# Side-chain swaps in a nanobody against a ToxN/AbiQ toxin

The target was a ToxN/AbiQ family toxin from a type III toxin-antitoxin system of Mammaliicoccus.

Target sequence: MTLQLYQVNDQYIKYLNSIDNRVPYNHEKNTWPYVGVIFSIKNYNYFIPLSSPKTKYKTLKENRTLTKIDKGCLGVLNHNNMFPVARGEFQKLDINNLDKQYAMLLLKQQKEIRKLENKIKRKSKKLYDLVNIDTLDNSGLKKFVVNLNY

Starting nanobody, numbered sequentially like the target: EVQLVESGGGLVQPGGSLRLSCAASGFPFELFRMYWVRQAPGKGLEWVSEIRRLGGITKYADSVEGRFTISRDNAKNTLYLQMNSLRPEDTAVYYCAKGSLFIGLGPGTFTSRGQGTLVTVSS

In silico complex, binder last:
């Protein structure tokens, strides 16, 4: 399937936040966009949160865990933040119902993300395999983990 | 509700063995990295071991490597720590701890832990 922007059901995000407080939960009803579906394993579908662009992203260097959207002008995807969403707990983001300026940003981001689809899926699967499958010495991965605060 | 219940602690002589268990409920156990941490009397928490979601990747503190083995049974929602060649320095309350949903996070704060089980290694 082609990558697109999704939202995750509010009660499900609240549940995830309750079991892992690093999952952001915003009581202000903001619809957070997620890039997916990256891949699926059993009853879980994997997504990467999409954050707003920041000026500092333009100077970041890509690596095994970071993908720049439009050379960083439209944000970054941190593959380290990929996480599982249960079947039936997500739907396509209705961009047309959002604030007009924000909707325009999201459409630009989605267009660029689709150009990068093969790259995003490949990097995500490779990271998943390295973290969960004992096929390579992963001691070098510790050097590439980037903590991008939400 | 997240619940982690440790068991299997006790008094053992140096050189002895113990097997700790941690029964988990209230969360999808198979999606989480799991940890053993310990707290010796009068000291802070010390990281002991980590096991990844599928059980294929394990890590140990230098002080226990080669003597301790972490394992998990995702079908039974249970985490284990086999402790061999125990030393007086291993005396501590041992805690089972739950990690993060995020796949690529490095070491971080544990999100939950149980009440612990006491291991005393003494002549």
């Amino acid at each position: 399937m082609t990558l697109q922007l999704y939202q995750v059901n509010d009660q499900y995000i609240k549940y995830l936040n309750s079991i892992d407080n690093r999952v952001p939960y915003n009581h202000e009803k903001n619809t957070w966009p997620y890039v997916g579906v990256i891949f699926s394993i059993k009853n879980y579908n994997y997504f990467i949160p999409l954050s707003s662009p920041k000026t500092k992203y333009k100077t970041l260097k890509e690596n095994r865990t970071l993908t720049k959207i439009d050379k960083g002008c439209l944000g970054v995807l941190n593959h380290n933040n990929m996480f599982p969403v249960a079947r039936g707990e997500f739907q396509k983001l209705d961009i047309n119902n959002l604030d007009k300026q924000y909707a325009m940003l999201l459409l630009k981001q989605q267009k660029e993300i689709r150009k990068l689809e093969n790259k995003i899926k490949r990097k995500s699967k490779k990271l998943y395999d390295l973290v969960n499958i004992d096929t390579l010495d992963n001691s070098g991965l510790k050097k590439f983990v980037v903590n991008l605060n939400y | 509700e997240v619940q982690l219940v440790e068991s299997g602690g006790g008094l053992v002589q140096p050189g002895g063995s113990l097997r700790l268990s941690c029964a988990a409920s209230g969360f999808p156990f198979e999606l989480f990295r799991m940890y053993w941490v310990r707290q010796a009397p009068g000291k802070g928490l010390e990281w002991v071991s980590e096991i990844r979601r599928l059980g294929g990747i394990t890590k140990y503190a230098d002080s226990v490597e080669g003597r301790f083995t972490i394992s998990r049974d995702n079908a039974k929602n249970t985490l284990y720590l086999q402790m061999n060649s125990l030393r007086p320095e291993d005396t501590a309350v041992y805690y089972c701890a739950k990690g993060s949903l995020f796949i690529g996070l490095g070491p971080g704060t544990f999100t939950s832990r149980g009440q612990g089980t006491l291991v005393t290694v003494s002549s």

All structures and outcomes here were computed predictions rather than measurements.

## Phe29 to Ile and Ile103 to Val

In the starting binder, Phe29 of CDR1 had no consistent target contact. Ile103 of CDR3 lay against target Met82 and Tyr128, with a backbone hydrogen bond to Met82. Swapping them to Ile and Val, respectively, was predicted to strengthen binding, and this variant became the incumbent.

Val103 kept those contacts and added target Tyr46, while Ile29 stayed off the interface. The pose shifted, bringing new hydrogen bonds from binder Gly26 to target Tyr15 and from binder Arg53 to target Asn132. This reseating may explain the gain, but neither swap could be credited alone.

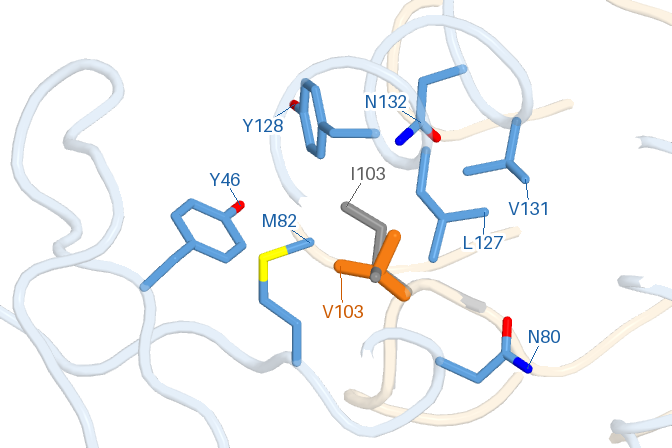
Ile103 to Val near target Tyr46, Met82 and Tyr128, with the old side chain gray, the new one orange and target residues blue. The close-ups each come from a single predicted structure, whose polar contacts are dashed; only those that persist from model to model count as bonds in the text.

## Phe102 to Val

Valine replaced Phe102 of CDR3, which sat among target Arg22, Val23, Asn81 and Phe83. The variant was expected to be a much weaker binder, so the incumbent stood.

Val102 still reached Arg22 and Asn81 but lost Val23 and Phe83. The short side chain probably could not extend to the hydrophobic part of this patch.

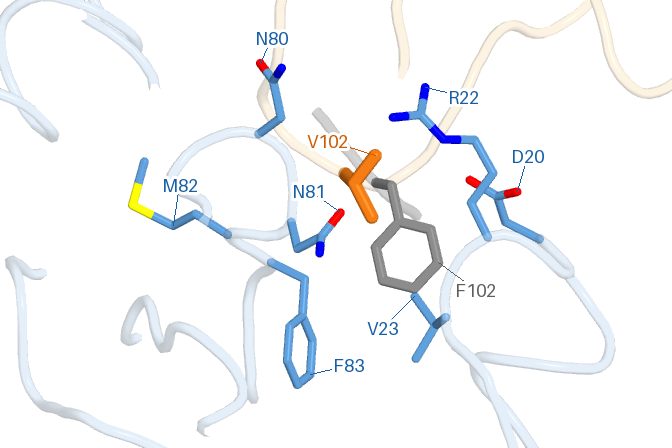
Phe102 to Val beside target Arg22, Val23, Asn81 and Phe83.

## Leu31 to Gln

Leu31 of CDR1 rested against target Tyr44 and Pro84. Glutamine there was predicted to destabilize the complex severely and was dropped.

The binder could no longer be placed reliably. Covering a nonpolar patch with a polar amide was plausibly costly.

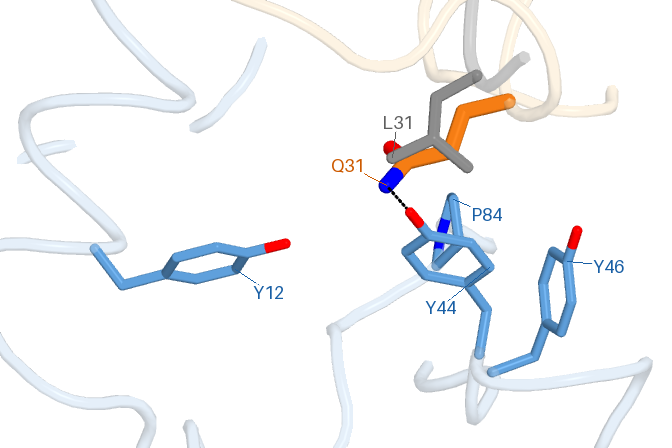
Leu31 to Gln near target Tyr44 and Pro84.

## Gly55 to Ala

Gly55 of CDR2, which had no regular partner on the target, became alanine. The swap was expected to enhance affinity and was carried forward.

Ala55 only grazed target Ile133. Binder Leu54 gained contact with target Ile41, and the binder's Val103 backbone bonded to target Asn132, although binder Arg52 and Gly104 lost hydrogen bonds. The benefit may have come from a loop adjustment more than from the added methyl's own contact.

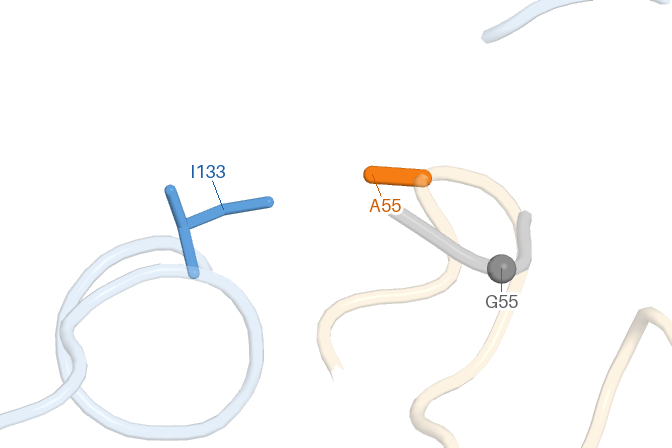
Gly55 to Ala near target Ile133, with the old binder overlaid on the new pose.

## Leu31 to Ile

Binder Leu31, now leaning on target Tyr44, was exchanged for its isomer, isoleucine. Binding was predicted to weaken, and leucine stayed.

Ile31 still met Tyr44, so its contacts did not explain the loss. Together with the glutamine result, this suggested that both shape and hydrophobicity mattered here.

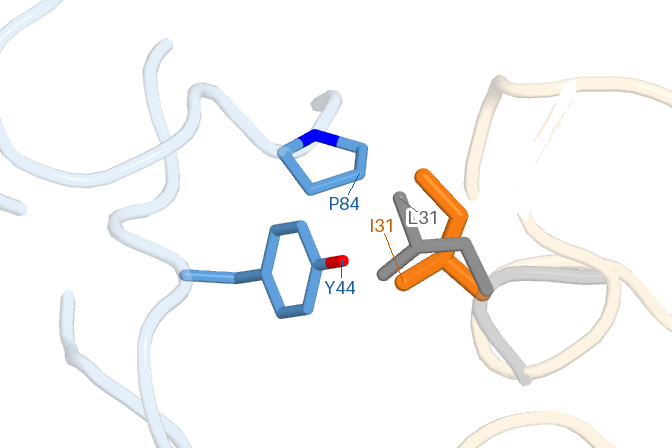
Leu31 to Ile beside target Tyr44 and Pro84.

## Arg53 to Gly, Phe102 to Gly and Val103 to Ile

Glycine replaced both binder Arg53, which bonded to target Asn132, and binder Phe102, which covered the patch around target Val23 and Phe83. Binder Val103, against target Tyr46, Met82 and Tyr128, became isoleucine. The combination was expected to reduce affinity and was set aside.

Gly53 lost hold of the target, and Gly102 only brushed target Asp20 and Met82. Ile103 reached target Leu127 but lost Tyr46 and its backbone hydrogen bonds. Removing the large side chains was a likely cause, though the effects could not be separated.

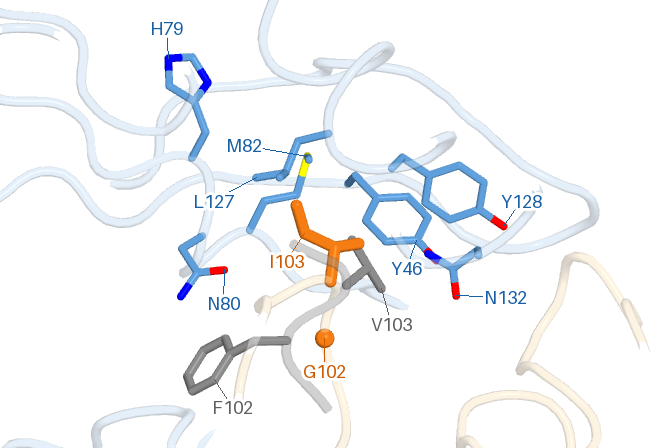
Val103 to Ile and Phe102 to Gly near target Met82, Leu127 and Tyr128.

## Glu30 to Ser, Tyr35 to Thr and Gly104 to Glu

Binder Glu30 skimmed target Tyr44, binder Tyr35 had no lasting contact, and binder Gly104 lay lightly against target residues including Asn80 and Met82. Changing them to Ser, Thr and Glu, respectively, was predicted to weaken binding sharply. None was kept.

Ser30 and Thr35 did not engage the target, while Glu104 formed a salt bridge with target Arg22. Hydrogen bonds to target Val131 and Asn132 disappeared. Position 104 may have needed glycine's small size or flexibility, but the other swaps could also have been responsible.

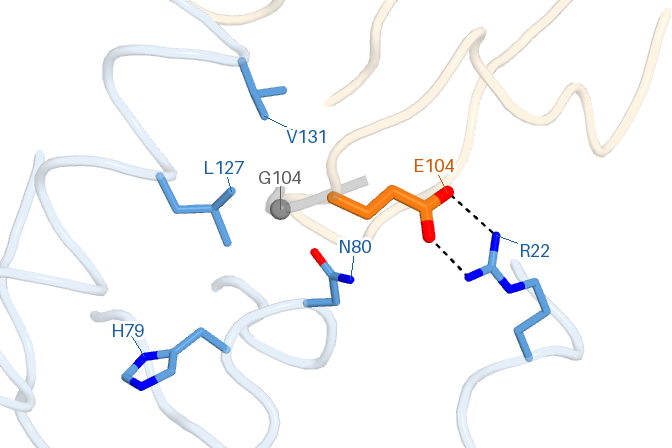
Gly104 to Glu near target Arg22, His79 and Asn80.

## Thr109 to Glu

Thr109 of CDR3, in faint contact with target Arg22, became glutamate. This was predicted to destabilize the complex, leaving the incumbent in place.

Glu109 made a salt bridge with Arg22, while binder Val103 lost its backbone bond to target Asn132. The ion pair may not have repaid the cost of drawing both charges out of water.

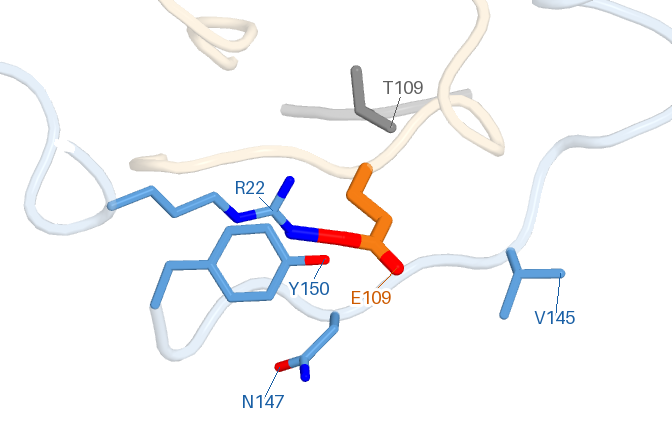
Thr109 to Glu near target Arg22, Val145 and Asn147.

## Phe32 to Lys

The ring of Phe32 in CDR1 lay on target Ile19. With lysine in its place, the variant was expected to be a far weaker binder and was discarded.

No dependable arrangement of the complex emerged. A charged group was probably poorly tolerated next to hydrophobic Ile19.

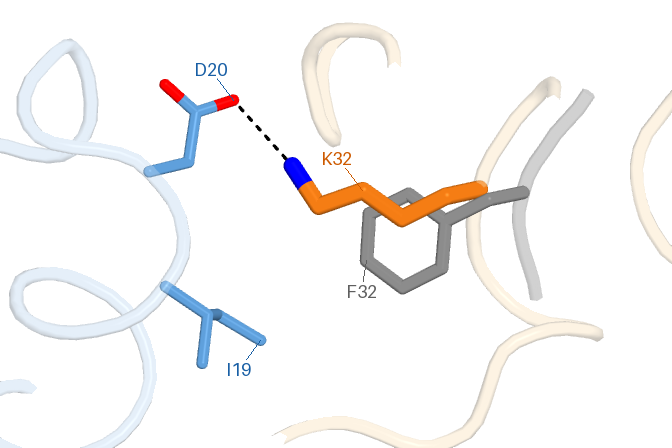
Phe32 to Lys beside target Ile19 and Asp20.

## Arg52 to Lys

Arg52 of CDR2 touched target Asn132 and hydrogen-bonded to the backbone of target Asp134. The swap to lysine was predicted to weaken binding greatly, so arginine remained.

Lys52 kept both interactions and added a bond to the backbone of target Val131, while binder Leu105 changed partners. These contacts did not account for the loss. Arginine's flat, spread-out charge may have suited the site better than lysine's compact one.

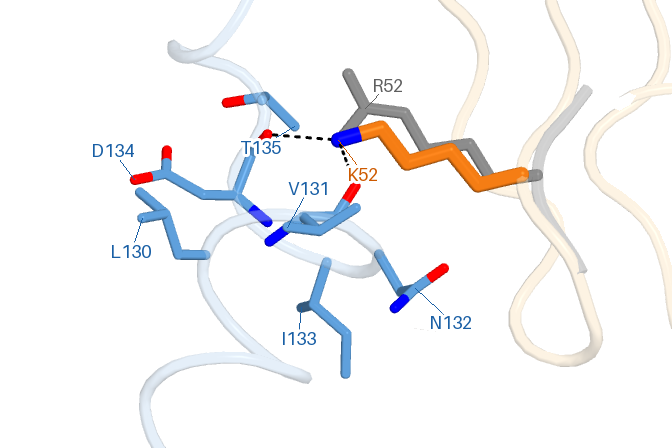
Arg52 to Lys near target Val131, Asn132 and Asp134.

## Gly108 to Ile

Isoleucine replaced Gly108 of CDR3, which just reached target Phe144. Reduced affinity was predicted, and the incumbent was retained.

Ile108 made only glancing contact with target Val145 and Val146, and hydrogen bonds elsewhere were both gained and lost. The bulk may have disturbed the loop without burying much surface.

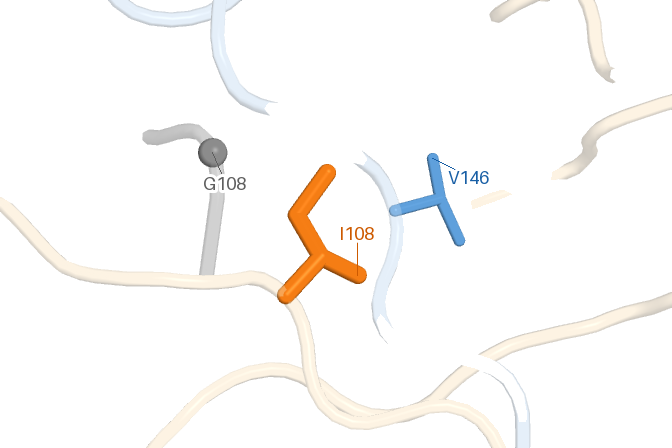
Gly108 to Ile near target Val146, with the old binder overlaid on the new pose.

## Phe32 to Leu

Binder Phe32, still against target Ile19, was changed to leucine. This swap was predicted to stabilize the complex and joined the incumbent.

Leu32 touched Ile19 only lightly, while binder Leu101 settled against Ile19 and left target Phe83. A smaller residue may have made room for CDR3 while keeping the area nonpolar, which lysine would not have done.

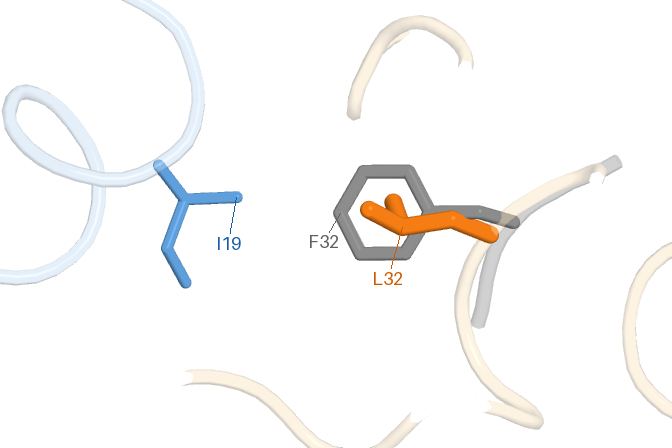
Phe32 to Leu beside target Ile19.

## Ala55 to Gly, Val103 to Ile and Thr111 to Ser

Binder Ala55 grazed target Ile133, and binder Thr111 grazed target Ile19 and Asp20. Binder Val103 sat among target Tyr46, Met82 and Tyr128, with backbone bonds to Met82 and Asn132. The variant carrying Gly55, Ile103 and Ser111 was expected to be a stronger binder and became the incumbent.

The pose shifted, and neither Gly55 nor Ser111 stayed in contact. Ile103 added target Leu127 and paired its backbone with those of target Asn80 and Met82, giving up Asn132. That fuller fit may have helped, though no swap was isolated. Positions 55 and 103 had both returned to their starting residues, suggesting that their preferences depended on context.

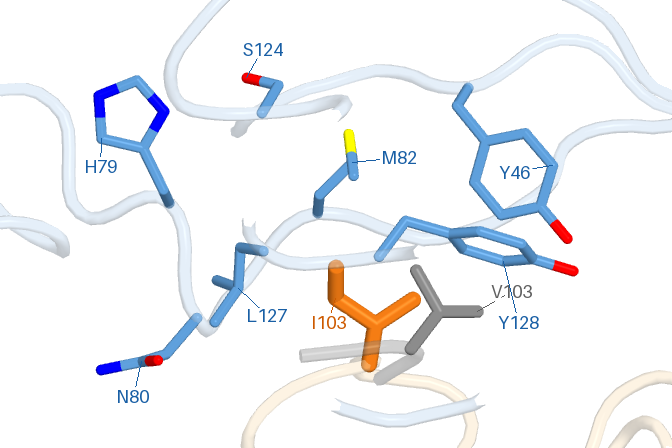
Val103 to Ile among target Tyr46, Met82, Leu127 and Tyr128.

## Leu101 to Phe

Leu101 of CDR3 nestled among target Leu16, Ile19, Asp20 and Val23, its backbone bonded to Asp20. Phenylalanine was expected to reduce affinity substantially and was not adopted.

Phe101 kept the bond but traded Val23 for target Pro84, and neighboring binder Phe102 lost target Arg22. The ring probably crowded a site better sized for leucine.

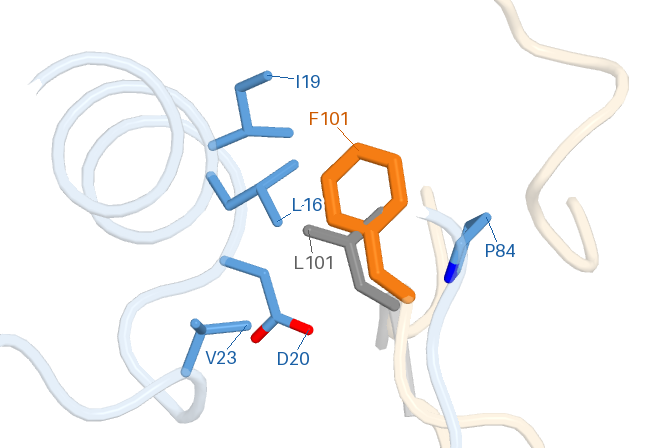
Leu101 to Phe among target Leu16, Ile19, Val23 and Pro84.

## Leu101 to Tyr, Phe102 to Glu and Gly104 to Leu

Binder Leu101 and Phe102 covered the surface around target Val23, and binder Gly104 shared a backbone hydrogen bond with target Asn80. They became Tyr, Glu and Leu, respectively. A strongly destabilized complex was predicted, and the incumbent held.

The pose was too uncertain to assign contacts. Added bulk at 101, charge at 102 and loss of glycine at 104 could each have contributed.

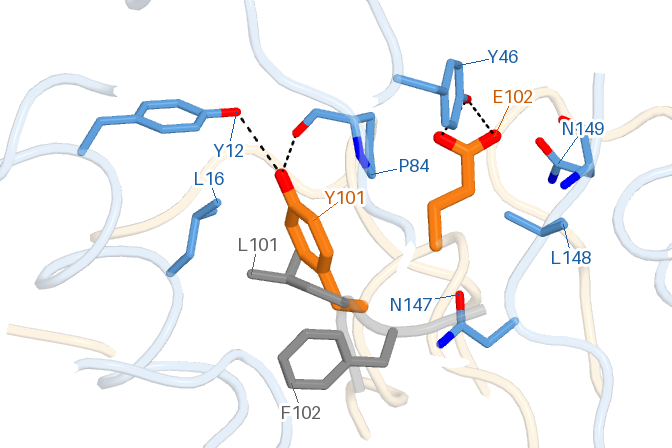
Leu101 to Tyr and Phe102 to Glu, with target Leu16, Tyr46 and Pro84.

## Arg33 to Tyr, Gly99 to Glu and Gly106 to Tyr

Binder Arg33 brushed target Val131, binder Gly99 skirted target Asp20 and Arg22, and the backbone of binder Gly106 bonded to Arg22. Tyrosines at 33 and 106 with glutamate at 99 were predicted to weaken binding markedly, and the variant was rejected.

With no reliable placement, the cause remained unclear. Replacing the glycines may have distorted CDR3, or Glu99 may have repelled Asp20.

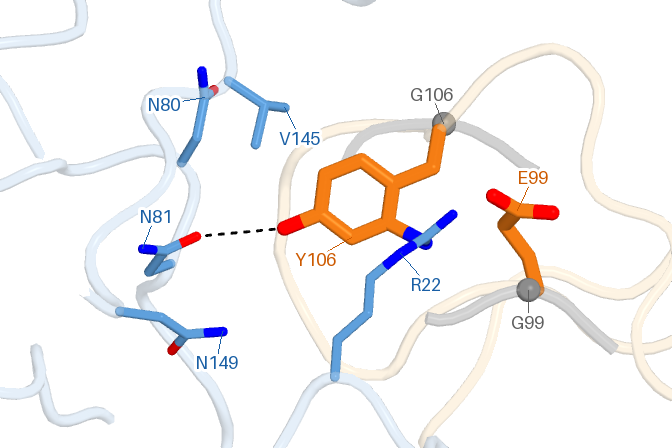
Gly106 to Tyr and Gly99 to Glu, with target Arg22, Asn80 and Asn81.

## The resulting design

The best design overall was the last incumbent: EVQLVESGGGLVQPGGSLRLSCAASGFPIELLRMYWVRQAPGKGLEWVSEIRRLGGITKYADSVEGRFTISRDNAKNTLYLQMNSLRPEDTAVYYCAKGSLFIGLGPGTFSSRGQGTLVTVSS

It differed from the start by Phe29 to Ile, Phe32 to Leu and Thr111 to Ser, of which only the swap at 32 was tested alone. It was expected to be a much stronger binder than the start, and its interface was modelled with confidence.

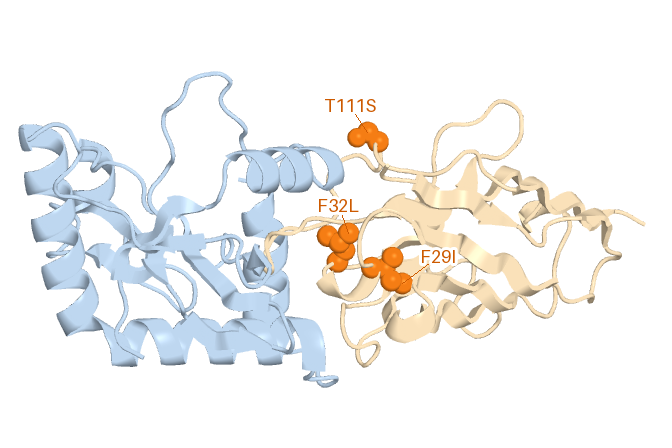
The final complex, with the target pale blue, the binder pale orange and side chains that differ from the start as orange spheres.

## What the target wanted from a binder

The predictions favored a closely fitted hydrophobic CDR3. That meant leucine at 101 against target Leu16, Ile19 and Val23, and phenylalanine at 102 reaching target Val23 and Phe83. Position 103 took isoleucine or valine, depending on context, against target Tyr46, Met82 and Tyr128. Hydrogen bonds anchored this stretch: binder Ser100 and Leu101 to target Asp20, and the backbones of binder Ile103, Gly104 and Gly106 to target Met82, Asn80 and Arg22.

In CDR1, they favored leucine at 31 against target Tyr44 and Pro84, and a nonpolar residue at 32, with leucine preferred to phenylalanine. In CDR2, they favored arginine over lysine at 52, while binder Arg53, Leu54 and Ile57 covered the target surface around Asn132 and Ile133.

The predictions argued against polar or charged residues at 31 and 32, enlarging 101 and shrinking 102. Variants that put large side chains in place of CDR3 glycines all fared worse, though mostly alongside other swaps. Neither variant that formed a salt bridge to target Arg22 was predicted to strengthen binding.